The target was a peptidase S33 tripeptidyl aminopeptidase-like C-terminal domain-containing protein from Acinetobacter.

Target sequence: MHHFYFLPGASGNTDFWQPLLQKYINTTHEGQIIAYPGFYNIPCEPHIQSFEQLSDHVLSKIVKPSILIAQSMGGLFAIRAALEKGDLVKGLVLIATSGGICLDEFNVQDWRADYHQQQAQTPNWFVKTQANYEKELASIKIPVLLIWADADPISPLPIALKLQSYLPQAELKVIRSTSHHFASLHSTKIKAYIDEYFQLP

Starting nanobody, numbered sequentially along the chain: EVQLVESGGGLVQAGGSLRLSCAASGSISSDNLMGWYRQAPGKQRVVVASISTDGDTGYSNSVKGRFTISRDNAKNTVYLQMNSLKPEDTAVYYCWLRDPFDNSYWGQGTQVTVSS

This is the structural model for those sequences.
Amino acid sequence: MHHFYFLPGASGNTDFWQPLLQKYINTTHEGQIIAYPGFYNIPCEPHIQSFEQLSDHVLSKIVKPSILIAQSMGGLFAIRAALEKGDLVKGLVLIATSGGICLDEFNVQDWRADYHQQQAQTPNWFVKTQANYEKELASIKIPVLLIWADADPISPLPIALKLQSYLPQAELKVIRSTSHHFASLHSTKIKAYIDEYFQLP
Amino acid sequence: EVQLVESGGGLVQAGGSLRLSCAASGSISSDNLMGWYRQAPGKQRVVVASISTDGDTGYSNSVKGRFTISRDNAKNTVYLQMNSLKPEDTAVYYCWLRDPFDNSYWGQGTQVTVSS
């Protein structure tokens, strides 16, 4: 029996993880999706005025020994949790995320401003989000599974290879997709990769 | 823009059957996930079933074996065949679509009422 925390990307859309969550809680496993105050349809909390304060909130929800499954922005919270929550974080699944590495060499679009303009409920501080974990990533010794789409236009595959070079325990799985949000659409395949990597029954 | 129109709800006796359908129109990506949520009185909206464009299905435990989801990709239409209905299946059923850009679209809902 395992516990899973699911961390959405920058939209904060909790529907993203529903198909995969259902496949796990219909077995002997437990899990929950972590909602982000002020994103999607989640009410704001006045004390959350920065990425760091949101990150503190997300980490406060991780209270059981668990595998963290995170997409895009959620990967930053997952990395921080692995660095700070000690024995509680037993493994990571990181999907289409910088993982806290610098992206300047990859010439990727700055998606934060576009997301903020297109999303009805993102906080004004969102466009100023920044985190860098390059110096700390090598200290992560728990199992890490990376999953990427081969044609993701927002988080291209070279980012996965760079992130993998920082993570001594990481294994990379690649699926054929043109979508940054492929994990929401292909939950059976994502589950199969996770179960194989973590040797789940 | 995506619009979802449900049909097929109604009143049925326990043990009976209903078939819901939901047609999606507008700018529909070829790779998507469609499905159904339901909301019983006084409860949170919860997932019932989902189906991807390549036919990958998922069901909640409460409906597995009784409900069957299917889709017609040419018509962008999803169906939910509900058999062996129980009073606890009484809810508003919402059609749902997710696209490759992390957008969720919802129908207006259709009432299903199962009498004992």

Every structure here, and every gain, loss or tie, was computed rather than measured.

The first step combined S52W and S104H, and predicted recognition of the target was far poorer than in the starting design. The binder's Ser52, in CDR2, had only grazed target Leu185, while Ser104, in CDR3, had hydrogen-bonded to target Asn13 and Asp15. With both enlarged, the binder could not be placed reliably, and either substitution could have been responsible.

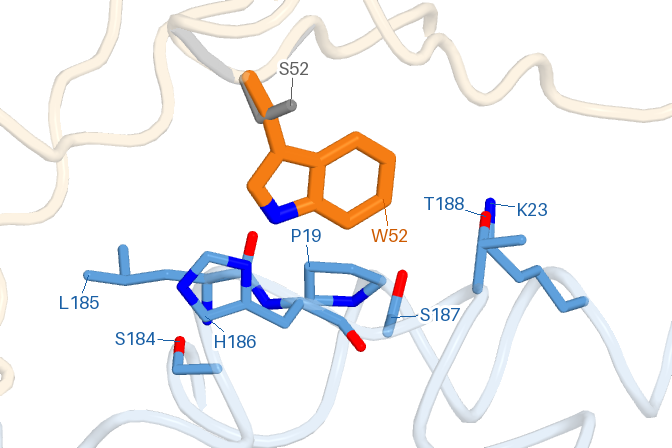
S52W laid onto the earlier pose, with the old side chain gray, the new one orange, and target residues, including Leu185 and His186, blue. Throughout, dashed lines are the polar contacts of just the one model drawn; the text counts only contacts that most of the models share.

Carrying D102E, the binder was impaired in predicted binding. Its CDR3 residue Asp102 had hydrogen-bonded to target Ser11, rested against His181 and made a backbone bond to Asn13. Glutamate kept the charge but gave no dependable pose, suggesting that one extra methylene was hard to accommodate.

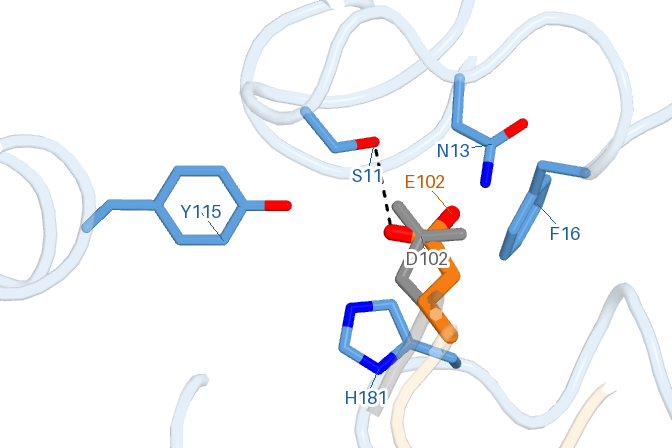
D102E beside target Ser11, Asn13 and His181.

Next assessed was P100D, in CDR3, and its modelled binding was stronger than that of the running best. Aspartate kept proline's backbone hydrogen bonds to target Ser179 and His181 but gave up the packing against Leu185, which the binder's Asp31 took over. A polar, less rigid residue may have suited this loop, and P100D was carried forward.

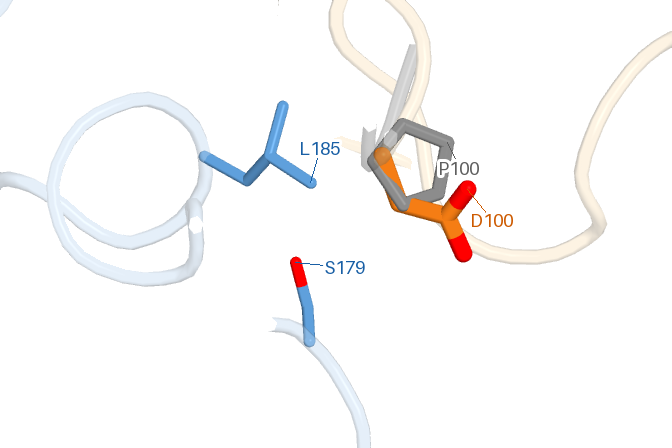
P100D with target Ser179 and Leu185.

What was modelled next was D102Y, and it appeared to impair binding severely. The binder's Asp102 had fitted against target Ser11 and His181, whereas tyrosine left no credible pose. As with glutamate, limited room was a plausible reason.

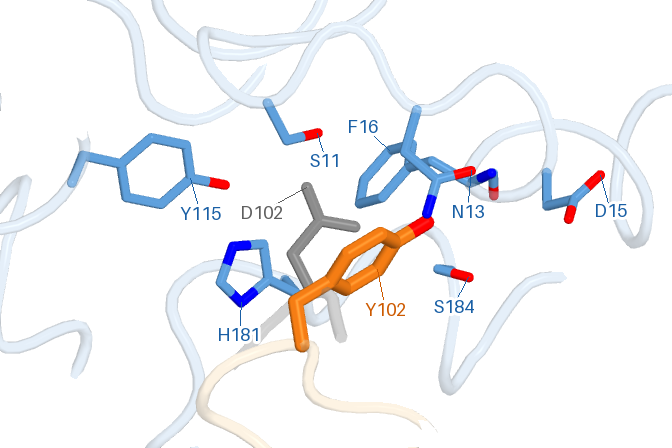
D102Y among target Ser11, Phe16 and His181.

Grafting D56K and R98N onto the running best greatly loosened its predicted grip. In CDR2, Asp56 had formed a salt bridge with target Lys23 and hydrogen bonds with Thr188. In CDR3, Arg98 had lain against target Asp15 and Phe16 and bonded to Ser184. The variant's placement was uncertain. A lysine facing target Lys23 might have been repelled, but this step could not separate the two substitutions.

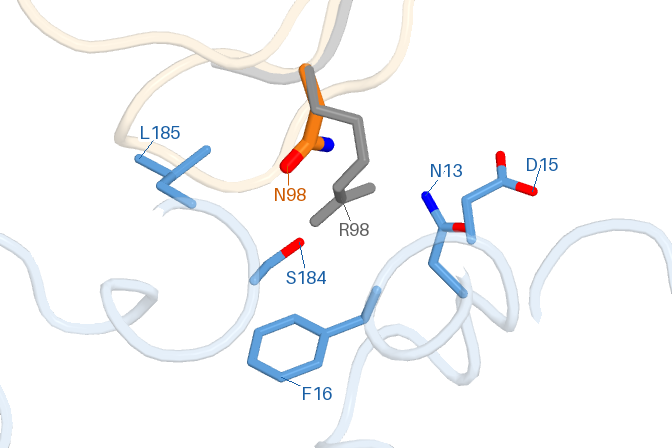
R98N laid onto the earlier pose, near target Asp15, Phe16 and Ser184.

In the variant with D56H and D102T, computed recognition was far poorer than in the running best. Two binder aspartates went at once, one that had engaged target Lys23 and Thr188, the other Ser11 and His181. No trustworthy pose emerged to show what their replacements did.

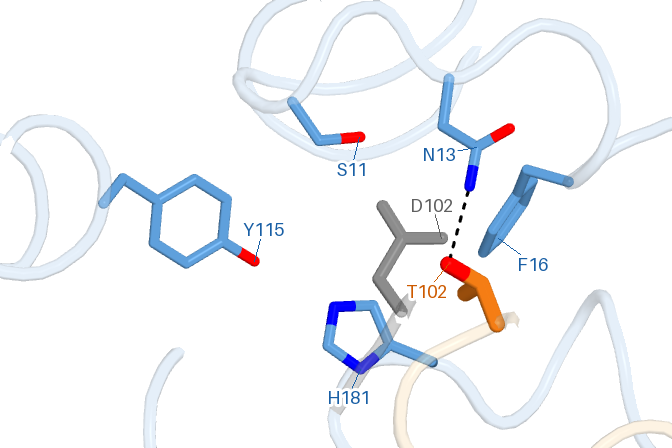
D102T near target Ser11, Asn13 and His181.

Carrying D56N alone, the binder was heavily impaired in predicted binding and could not be positioned with confidence. Asparagine is about the size of aspartate, but it lacks the charge and replaces an accepting oxygen with a hydrogen-bond donor. The site formed by target Lys23 and Thr188 therefore seemed to need the carboxylate itself.

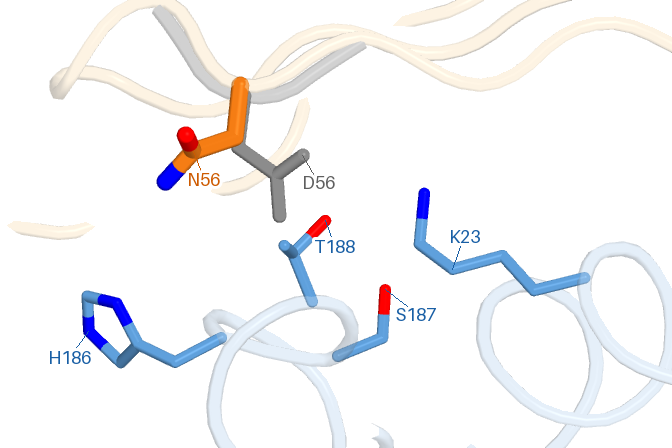
D56N laid onto the earlier pose, beside target Lys23 and Thr188.

Then came D31E, in CDR1, whose modelled binding was weaker than that of the running best. Asp31 had touched target Leu185 and bonded to His186. Glutamate kept that bond and added others to target Ser177 and Thr178, but left Leu185. More hydrogen bonds appeared elsewhere, while the binder's Ser104 lost its bond to target Asp15. The contacts did not readily explain the decline, though new polar bonds do not always repay the cost of shedding water.

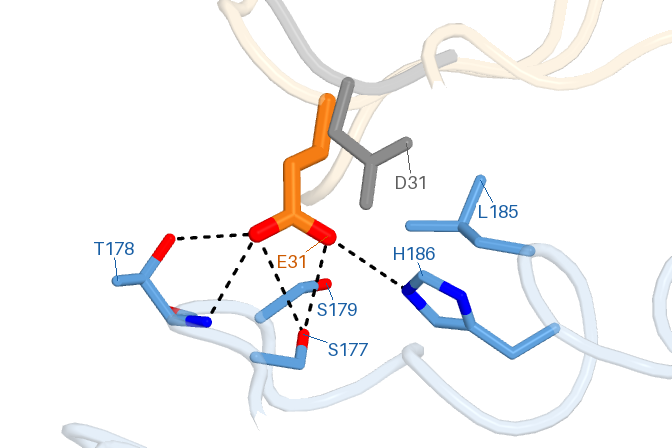
D31E with target Ser177, Thr178, Leu185 and His186.

The following step modelled L33V, also in CDR1, and it appeared to enhance binding. Leucine had leaned on target Pro19, and the shorter valine met Ser184 instead. The binder's Ser52 now hydrogen-bonded to the backbone of target Leu185, and its Asp54 settled against target His186, although Asp31 lost its bond there and Arg98 left target Asp15. A smaller side chain perhaps let CDR2 sit closer. L33V was kept.

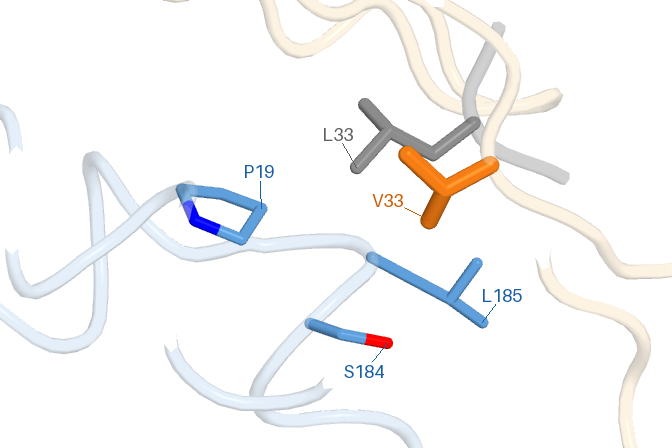
L33V with target Pro19, Ser184 and Leu185.

Grafting D31S and R98L onto the running best improved its predicted grip. The binder's Ser31 still touched target Leu185, and its Leu98 kept arginine's contact with target Phe16 without the hydrogen bond to Ser184. Binder Trp96 gained packing against target Pro19, while binder Asp102 lost its packing against target Asn13. Leucine is a natural partner for an aromatic ring, but neither substitution could be credited alone. Both were carried forward.

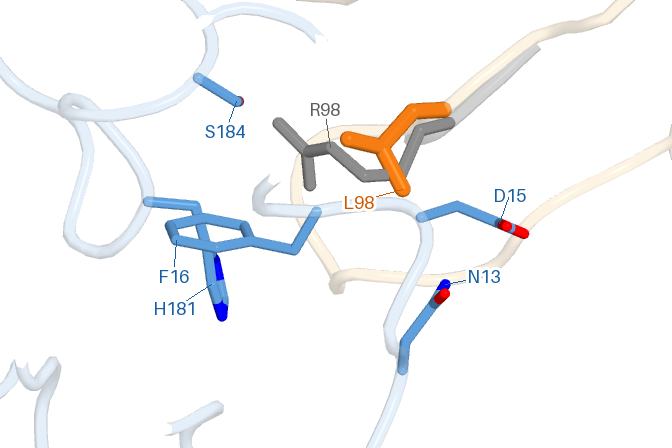
R98L beside target Asp15, Phe16 and Ser184.

In the Y59F variant, predicted recognition was about equal to that of the running best. Tyr59, in CDR2, had merely brushed target Gln22, and phenylalanine made a backbone hydrogen bond to target Asn26. The hydroxyl seemed dispensable, but the substitution was not kept.

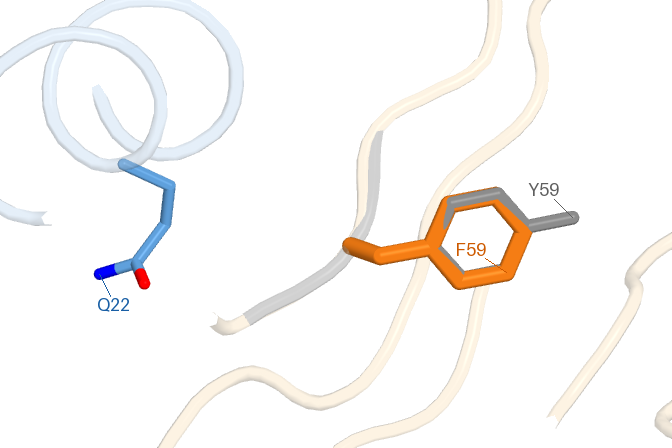
Y59F next to target Gln22.

Carrying D56Y and F101I, the binder was greatly impaired in computed binding. Its Asp56 had by now been hydrogen-bonding to the backbones and side chains of target Ser187 and Thr188, and tyrosine retained only the packing against Thr188. In CDR3, Ile101 lost phenylalanine's backbone bond to target Gln119, and bonds to target His186 and Ser179 disappeared elsewhere. Losing the carboxylate could have sufficed, given D56N, though F101I may have contributed.

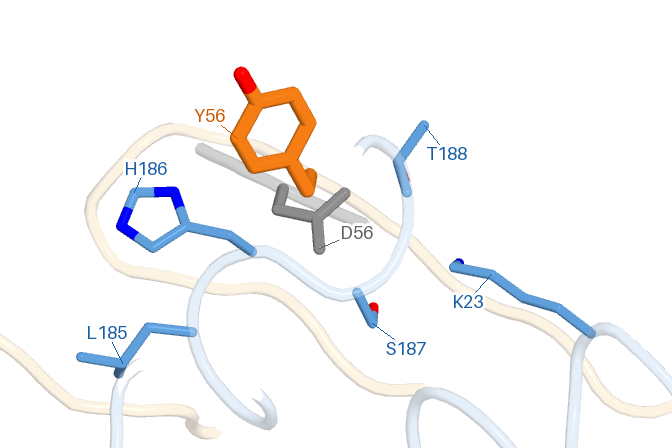
D56Y among target His186, Ser187 and Thr188.

The next variant assessed was N103S, in CDR3, and its predicted binding was on par with that of the running best, which stayed in place. Serine lost asparagine's hydrogen bond to target Gln119, and the binder's Phe101 lost its backbone bond to the same residue. Those bonds apparently contributed little.

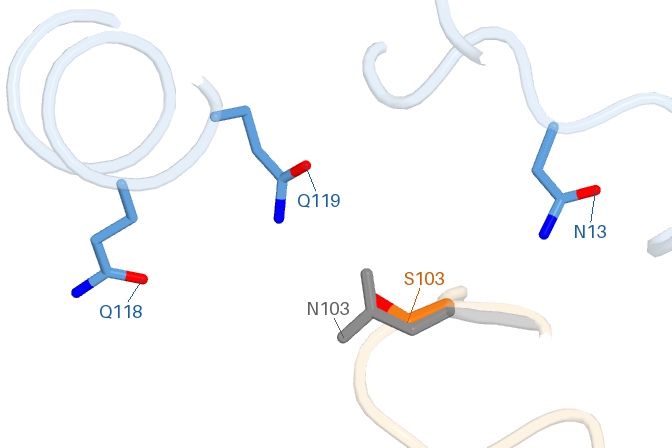
N103S near target Asn13 and Gln119.

Modelled at the same position, N103P appeared to impair binding. The same bonds to target Gln119 vanished, while the binder's Ser104 gained one to target Tyr40. Since serine had shed those bonds harmlessly, the likelier cause was proline's constraint on the loop backbone.

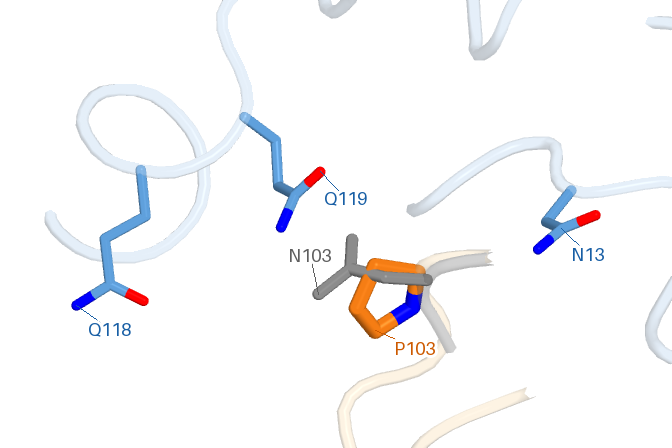
N103P near target Asn13, Gln118 and Gln119.

Grafting G58D and F101L onto the running best loosened its predicted grip. Gly58, in CDR2, had scarcely reached target Gln22 and Lys23. Aspartate packed against both and formed a salt bridge with the lysine, while the binder's Leu101 kept the backbone bond to target Gln119. Despite further gains elsewhere, binder Val33, Trp96 and Asp100 lost contacts with target Leu185, Pro19 and Ser179, respectively. The pair may have shifted the binder away from more valuable contacts.

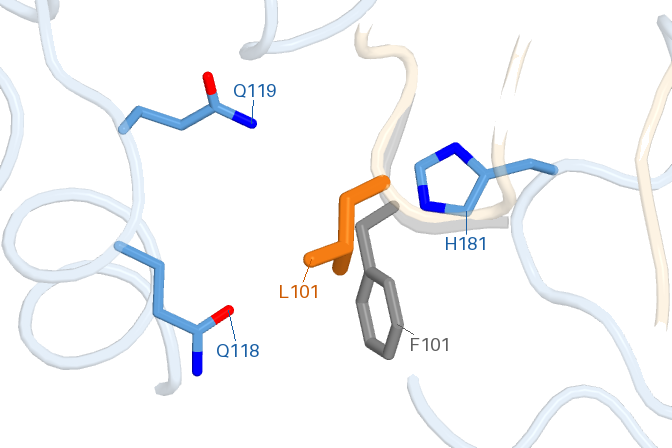
F101L with target Gln118, Gln119 and His181.

In the S31F variant, computed recognition roughly matched that of the running best, and serine stayed. Both side chains lay against target Leu185, so this CDR1 position seemed to have room for a large ring without benefiting from it.

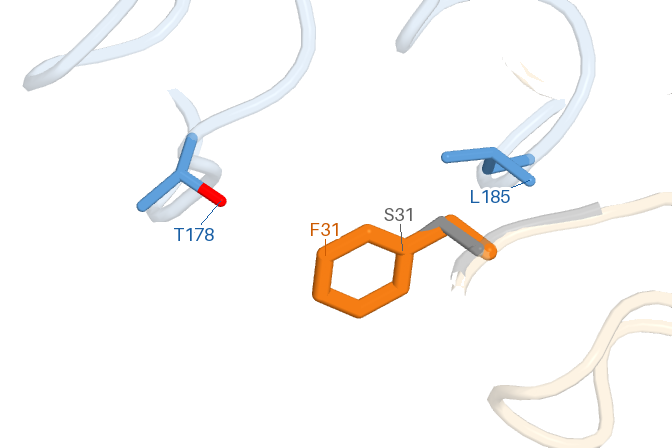
S31F beside target Thr178 and Leu185.

Carrying D102S, the binder was essentially unchanged in predicted binding, and the substitution was not adopted. Serine gave up aspartate's hydrogen bond to target Ser11 and its packing against Ser11, Phe16 and His181, but kept the backbone bond to Asn13 and gained a hydrogen bond to His181. Set beside glutamate and tyrosine, this suggested that compactness mattered more here than charge.

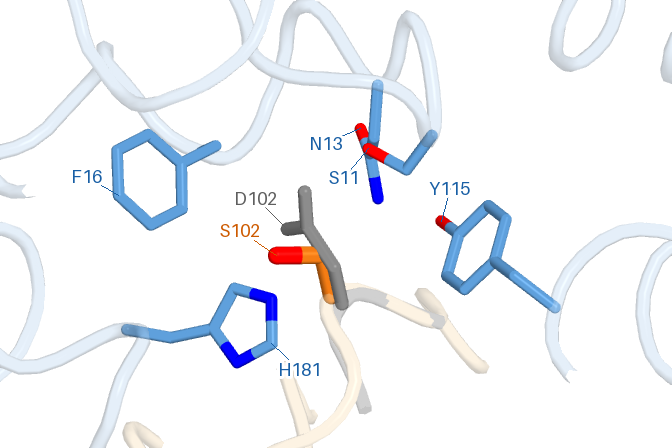
D102S among target Ser11, Asn13 and His181.

The best design overall carried D31S, L33V, R98L and P100D. It was predicted to bind far better than the starting nanobody, with a confidently modelled interface.

Final sequence: EVQLVESGGGLVQAGGSLRLSCAASGSISSSNVMGWYRQAPGKQRVVVASISTDGDTGYSNSVKGRFTISRDNAKNTVYLQMNSLKPEDTAVYYCWLLDDFDNSYWGQGTQVTVSS

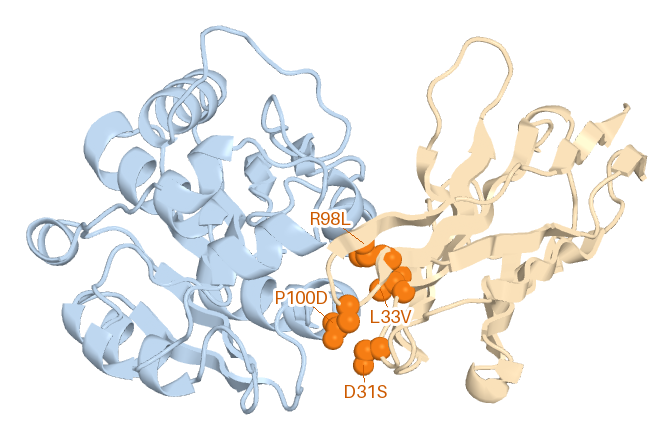
The whole final complex, with the target pale blue, the binder pale orange and the side chains changed from the start as orange spheres.

So what did this target want from a binder? The predictions most clearly favored aspartate at binder position 56, bonded to target Ser187 and Thr188, with the binder's Ser52 and Asp54 holding target Leu185 and His186. In CDR3, they favored aspartate at 100 near target Ser179, and a compact polar residue, aspartate or serine, at 102 beside target His181. Nonpolar packing came from valine at 33 against target Ser184 and Leu185, tryptophan at 96 against target Pro19, and leucine at 98 against target Phe16, though that leucine was tested only together with serine at 31.

The predictions tolerated phenylalanine at binder positions 31 and 59, and serine at 103. They disfavored replacing Asp56, enlarging residue 102, and placing glutamate at 31 or proline at 103. An added hydrogen bond or salt bridge was no guarantee of better predicted binding.